Redesigning a nanobody against a bacterial ArsR family regulator

Our target is a bacterial transcriptional regulator of the ArsR family: MPKTKPIDVCQVRCFNTDLVAQVRDALPDDEAFEIAQTLFTALADKSRLKILHALKDAQELCVCDIAAVLGVQISAASHHLRKLRDLKLLKYRNDGKLVYYSLRDEFVSQVLSHVFTKHD

Our starting binder is this nanobody: QVQLVESGGGLVQAGGSLRLSCAASGSISGALLMGWYRQAPGKQRELVATISGSGKEKYADSVKGRFTISRDNAKNTVYLQMNSLKPEDTAVYYCRHINLYGRSLVDYWGQGTQVTVSS

A model of the two together, with the target as the first chain:
């Protein structure tokens, strides 16, 4: 009596070769995926997600306030802020001796709106 | 929208040098990736050198030690200094930027500039 393996494993070698070629040809290249990976890796951090959430809805906070929100030293907050800034997720401005951070445009706002609903 | 214009290609003897320039129509300070790719006749386009928004450089093995990528944010220009050129470096060289624009990654390419290295 023949036994089949679980249904989540293909029972034959493939396949719709025209569809596979079509899908492969539509993929972005490795550099585009490396950049996307770097962006999502930066978002995969609780402290950085807290920073981004704190800055949503056009909020602007200085480095000291961000450190206070996270409950960490200013140097630790600055480390996270530089990572996010280098990936162009944040922008900053100087106002006297203070450095203020805010979200750079729509990418982060879109991610946050999909993950955190306004009725959560 | 960003437009990219390459310059500095041409004919050079083996062992010579060229400097390619890629002028962008807008600021390059927001770019996540900037770089140079090349395509020789009958071959697929290949990475030559890239520089990230944070300044991290990456080079193809075939050009390491001979080519240097750099940028000038004030001039919105990315450079490729090519030294010790070999006939196998003959190709069309393309400039590329990857930016976050709005809510997506946008991939910009220049028109290409011919580099020909004679033996």
């Amino acid at each position: 009596m023949p036994k089949t393996k679980p249904i989540d494993v293909c029972q034959v070698r493939c396949f719709n070769t025209d569809l596979v070629a079509q899908v492969r040809d539509a993929l972005p290249d490795d550099e585009a995926f490396e950049i996307a990976q770097t962006l999502f890796t930066a978002l995969a951090d609780k402290s950085r997600l807290k920073i981004l959430h704190a800055l949503k809805d056009a909020q602007e906070l200085c480095v000291c306030d961000i450190a206070a929100v996270l409950g960490v030293q200013i140097s630790a907050a600055s480390h996270h802020l530089r990572k996010l800034r280098d990936l162009k997720l944040l922008k900053y401005r100087n106002d006297g001796k203070l450095v203020y951070y805010s979200l750079r445009d729509e990418f982060v706002s879109q991610v946050l709106s999909h993950v955190f609903t306004k009725h959560d | 929208q960003v437009q990219l214009v390459e310059s500095g290609g041409g004919l050079v003897q083996a062992g010579g040098s060229l400097r390619l320039s890629c002028a962008a129509s807008g600021s390059i300070s927001g770019a996540l990736l900037m770089g140079w790719y090349r395509q020789a006749p009958g071959k697929q386009r290949e990475l030559v050198a890239t520089i990230s928004g944070s300044g991290k450089e990456k080079y193809a093995d075939s050009v390491k030690g001979r080519f240097t990528i750099s940028r000038d944010n004030a001039k919105n220009t990315v450079y490729l200094q090519m030294n010790s050129l070999k006939p196998e470096d003959t190709a069309v060289y393309y400039c590329r930027h990857i930016n976050l624009y709005g809510r997506s990654l946008v991939d910009y390419w220049g028109q290409g500039t011919q580099v020909t290295v004679s033996s």

The site combines helical surface, around target I35, L39, L87 and F107, with charged loop residues such as D29, K88 and R104. Numbering runs sequentially along each chain, with no antibody scheme. Every structure and binding effect here is a model's prediction, and none is an experimental result. Each round mutates the best design so far, which we call the baseline.

We begin with S29E in CDR1 and R96Y in CDR3, and the pair comes out behind in the prediction. In the baseline, binder S29 makes a backbone hydrogen bond to target K88, and binder R96 forms a salt bridge with target D29. The variant cannot be placed reliably. Tyrosine has no positive charge to offer that aspartate, a plausible cost, though either mutation could be responsible. We keep neither.

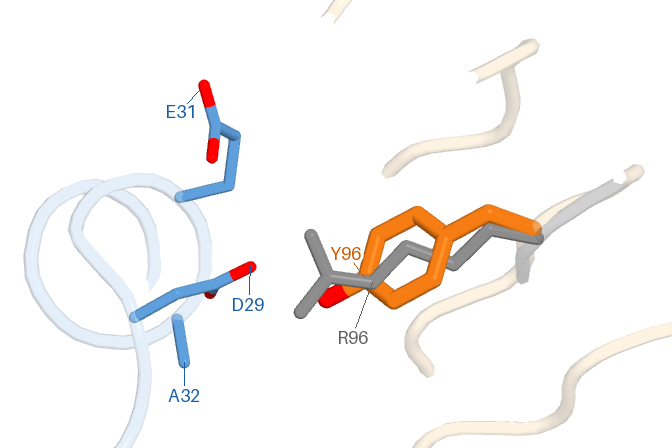
R96Y is overlaid on the earlier pose near target D29, E31 and A32, with the old side chain gray, the new one orange and target residues blue. These views use one predicted model apiece and draw its polar contacts as dashes; the text goes by what most predictions agree on, which may be fewer bonds.

Round two is G102R in CDR3, and the prediction is about level. The glycine only grazes target D105, E106 and F107. Arginine makes a backbone-to-backbone hydrogen bond with F107, but its charge finds no salt bridge with the acids nearby. The baseline stands.

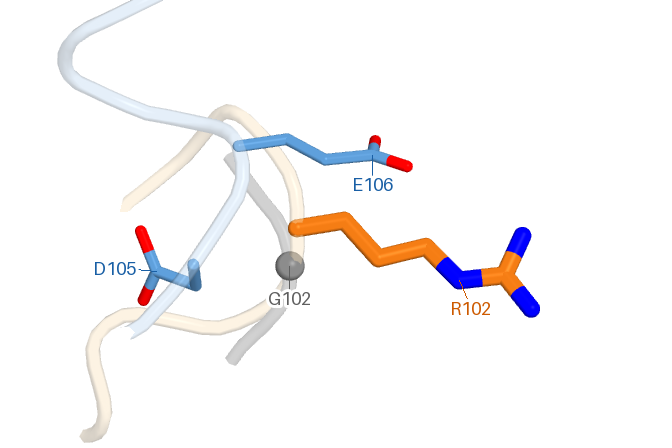
G102R is shown beside target D105 and E106.

Next come R96L and R103D in CDR3, which fall behind in the prediction. Binder R96 had its salt bridge to target D29, and binder R103 lay against target Q110. No dependable pose emerges. Leucine cannot keep the bridge, and aspartate brings negative charge near target E106, so both are suspects, and both are dropped.

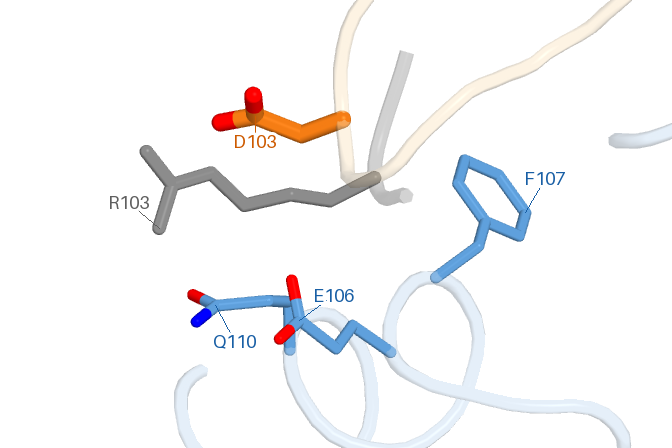
R103D is laid onto the earlier pose near target E106, F107 and Q110.

Round four pairs G53Y in CDR2 with G102S, and this design comes out ahead in the prediction. Binder G53 hardly reached target D86 and K88, whereas tyrosine rests against K88. Binder S102 hydrogen-bonds to target E106 and pairs its backbone with that of F107. Elsewhere, binder S29 trades its backbone bond to K88 for another hydrogen bond there, binder G30 bonds to K88 too, and framework Y37 bonds to target E31. Adding side chains where there were none may fill out the interface, though we cannot divide the credit. Both enter the baseline.

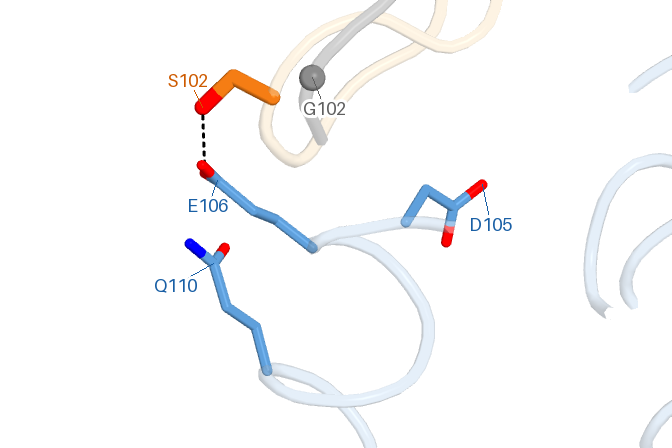
G102S is shown with target D105, E106 and Q110.

With A31K in CDR1 and N99D in CDR3, the design lands far behind in the prediction. Binder A31 just brushed target K88, and binder N99 hydrogen-bonded to it. The new lysine may repel K88, and aspartate cannot donate a side-chain hydrogen bond as asparagine can. Without a trustworthy pose these remain guesses, and we discard the pair.

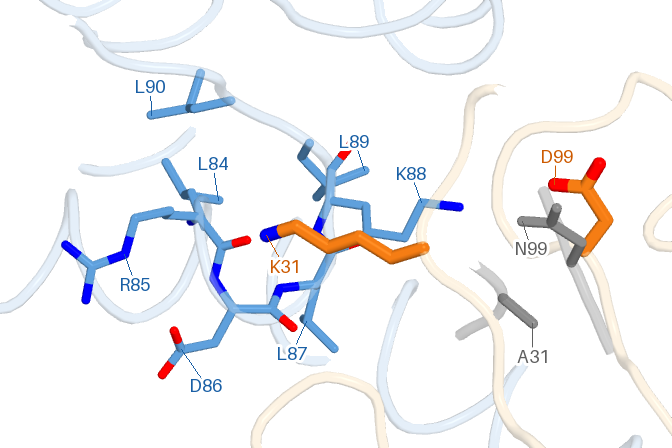
A31K and N99D are overlaid on the earlier pose beside target residues L84 through L90.

Round six tries A31V alone, and the prediction puts it ahead. Valine, like alanine, scarcely meets target K88, so its own contacts do not explain the gain. The changes are elsewhere: binder Y53 moves from K88 onto target T38 and L87, binder S102 adds a backbone bond with target E106, and binder S29 and G30 lose their bonds to K88. Perhaps the branched side chain reseats the loops. V31 is carried forward.

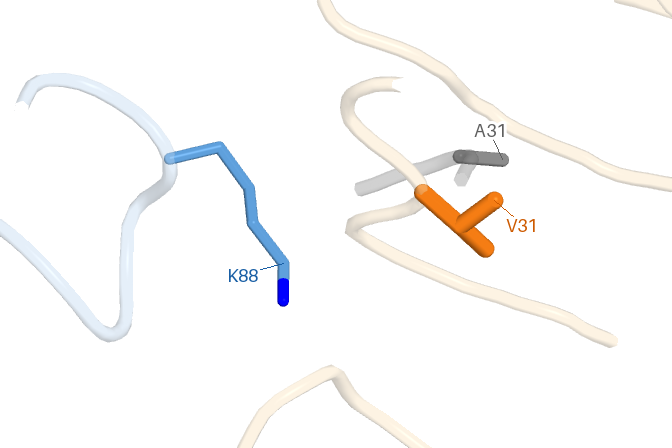
A31V is shown next to target K88.

Now take I98V and S102K in CDR3, which come out far behind in the prediction. Binder I98 sat against target E31, A32 and I35, while S102 bonded to target E106 and F107. The model offers no convincing pose. Valine shortens a nonpolar contact with the helix, and lysine replaces a compact hydroxyl with a long charged chain. Either could matter, and neither stays.

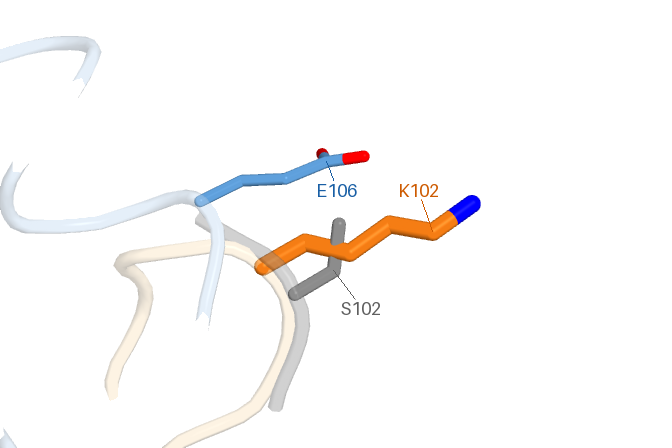
S102K is placed on the earlier pose near target E106.

Round eight, R103L, roughly ties the baseline in the prediction. The arginine had a salt bridge with target E106 and lay against Q110. Leucine instead meets the nonpolar target residues F107, V108 and V111. Binder S102 loses both backbone bonds and leans on F107, while binder L100 shifts from F107 to target K88. New packing seems to offset lost polar contacts, and we retain R103.

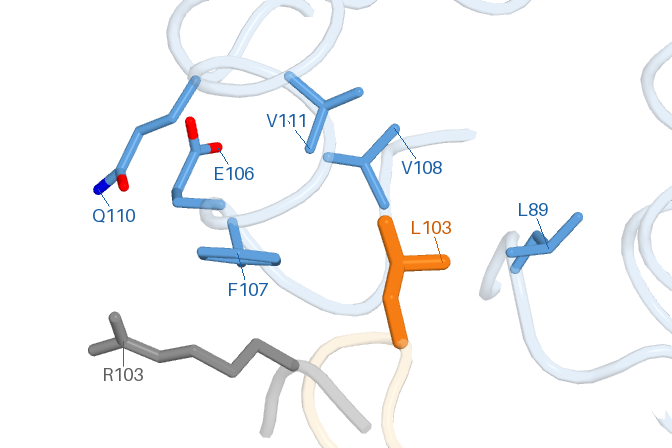
R103L is shown among target L89, E106, F107, V108, Q110 and V111.

L32R in CDR1 and L105Y in CDR3 together put the design far behind in the prediction. Binder L32 nestled against target I35, L39, L87 and K88, and binder L105 against target I35, A36 and L39. The variant has no reliable pose. A charge and a bulky ring may both sit poorly on this largely hydrophobic patch, so the leucines remain.

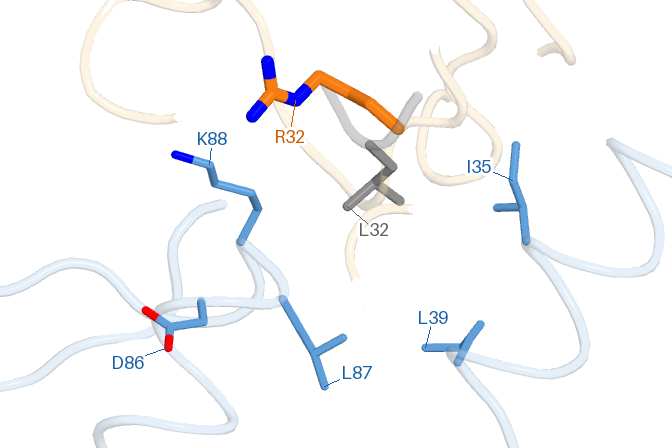
L32R is shown with target I35, L39, D86, L87 and K88.

Round ten combines L100A and S102R in CDR3, and it trails by a wide margin in the prediction. Binder L100 lay on target F107 and made a backbone bond to R104, while S102 held target E106 and F107. The pose becomes uncertain. Arginine at 102 was tolerated earlier, which casts suspicion on the lost leucine bulk, but it now displaces a bonded serine in a different baseline. Both are set aside.

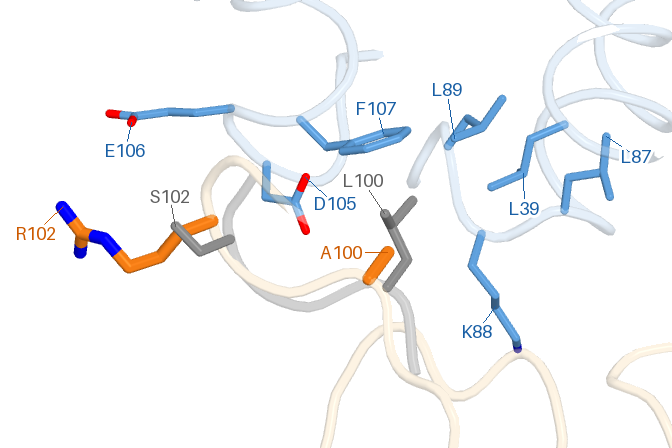
L100A and S102R are shown near target L39, L87, K88, L89, D105, E106 and F107.

Then we have L32W with R103T, and the prediction leaves them far behind. Again the model cannot settle on a pose. Tryptophan may be too large for the leucine's place between target I35, L39 and L87, and threonine cannot make the salt bridge to target E106. Since R103L lost that bridge at no clear cost, position 32 is the likelier culprit, though unproven. The baseline is unchanged.

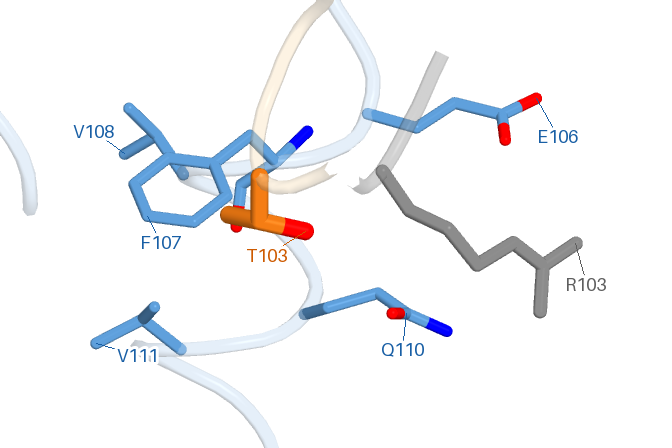
R103T is overlaid on the earlier pose near target E106, F107, V108, Q110 and V111.

Round twelve is L105H by itself, which comes out far behind in the prediction. Leucine covered target I35, A36 and L39, and with histidine no credible pose remains. Here a single mutation is responsible, and a flat, polar ring presumably fits this nonpolar helix face badly. We keep leucine.

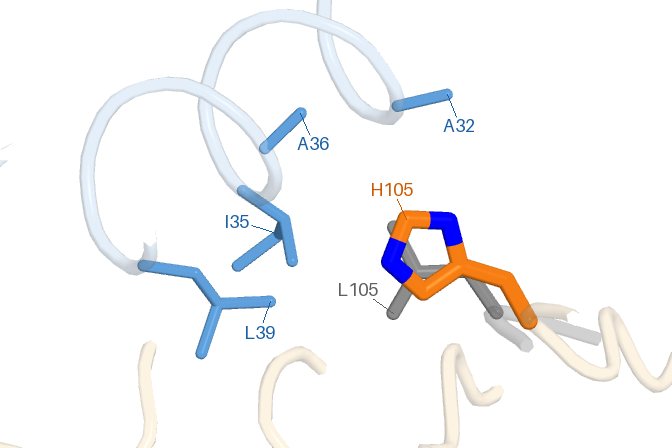
L105H is shown against target A32, I35, A36 and L39.

Y53G and S102G restore the original glycines, and the design drops behind in the prediction. Binder position 53 goes from packing against target T38, D86 and L87 to skimming D86 and K88. Position 102 keeps its backbone bond with target F107 but loses its bonds to E106. So tyrosine and serine still help as a pair with V31 present, and they stay.

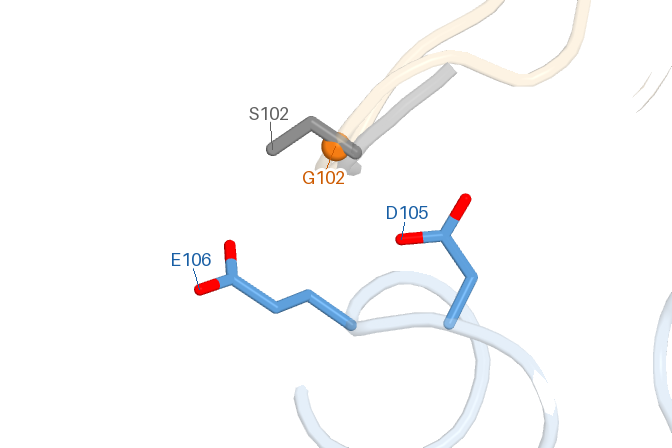
S102G is shown beside target D105 and E106.

In round fourteen, L105N ends up far behind in the prediction. Asparagine is close to leucine in size, yet the contacts with target I35, A36 and L39 give way to an unresolved pose. That suggests polarity is a problem here even without extra bulk. Leucine stays again.

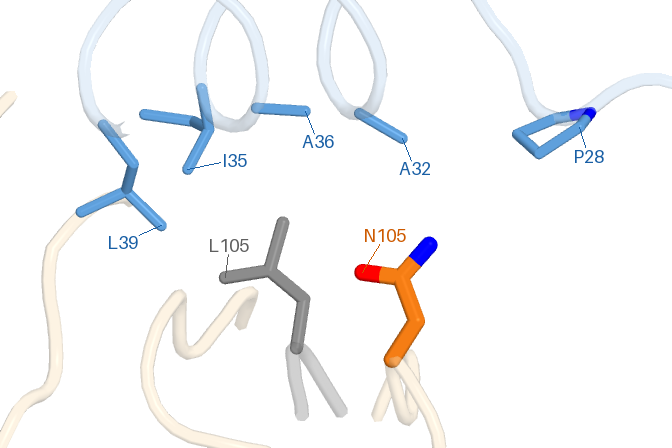
L105N is laid onto the earlier pose near target P28, A32, I35, A36 and L39.

Round fifteen brings S29D and Y101G, the latter in CDR3, and they come out ahead in the prediction. Binder S29 had come to hydrogen-bond with target R104, and aspartate now packs against it and forms a salt bridge. Binder Y101 had no consistent contact, while glycine lightly touches target R104, D105 and F107. Binder R96 gains a bridge to target E31, and L100 reaches target K88 and L89. Meanwhile binder S102 loses its backbone bond with target E106, and R103 leaves Q110. Charge pairing and a more pliable loop could each contribute, and both mutations join the baseline.

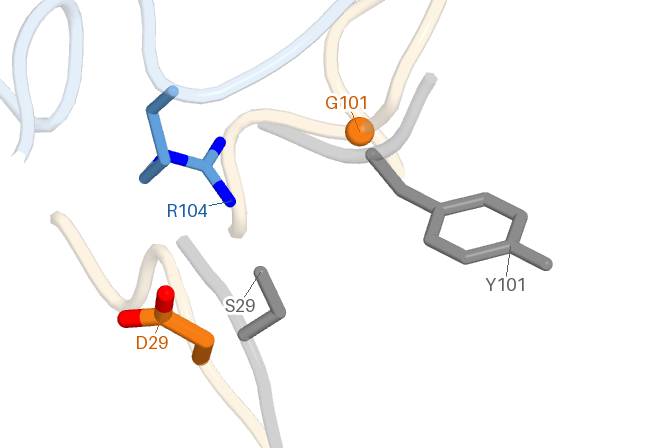
S29D and Y101G are shown with target R104.

Round sixteen, L100Q with L105M, falls far behind in the prediction. Binder Q100 keeps target K88, F107 and the backbone bond to R104, but loses L89. Binder M105 retains target I35, A36 and L39 and adds A32. Binder S102 regains its backbone bond with target E106, while R96 loses its bridge to E31. These modest shifts do not fully explain so large a drop, though a polar amide and a flexible methionine may pack less well than leucines. Neither is kept.

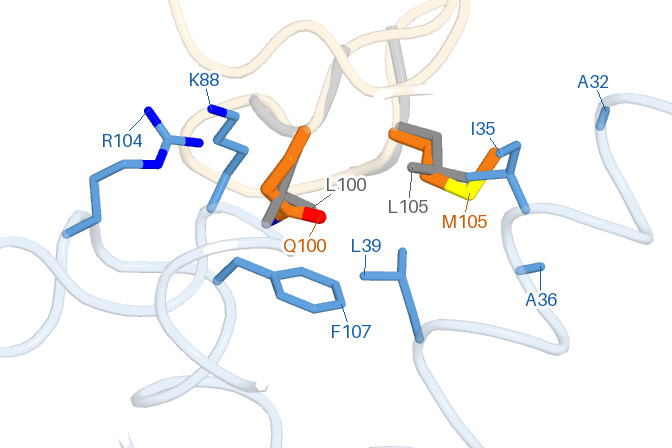
L100Q and L105M are shown with target A32, I35, A36, L39, K88, R104 and F107.

The best design overall is therefore the one from round fifteen, carrying S29D, A31V, G53Y, Y101G and G102S. It is far ahead of the start in the prediction, with moderate confidence in its modelled interface: QVQLVESGGGLVQAGGSLRLSCAASGSIDGVLLMGWYRQAPGKQRELVATISYSGKEKYADSVKGRFTISRDNAKNTVYLQMNSLKPEDTAVYYCRHINLGSRSLVDYWGQGTQVTVSS

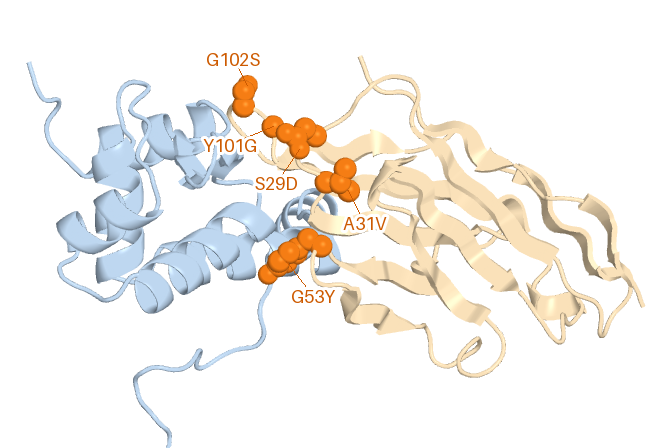
The final complex has the target in pale blue and the binder in pale orange, with orange spheres for side chains that differ from the start.

So what does this target want? The predictions favor a nonpolar core, with binder L32, L33, I98 and L105 gathered around target I35 and its neighbors, and binder L100 against target L89 and F107. The evidence is clearest at 105, where leucine is preferred and polar replacements are best avoided. Charge or extra bulk at 32, and shrinking 98 or 100, also look risky, although those were tested only in pairs.

Around that core, the predictions favor complementary charges: binder D29 facing target R104, binder K58 facing target E34, and binder R96 facing target D29 and E31. They also favor valine at binder position 31, tyrosine at 53 together with serine at 102, and glycine at 101 alongside the aspartate at 29. Binder position 103 is more accommodating, accepting either an arginine that pairs with target E106 or a leucine that packs against the neighboring nonpolar residues.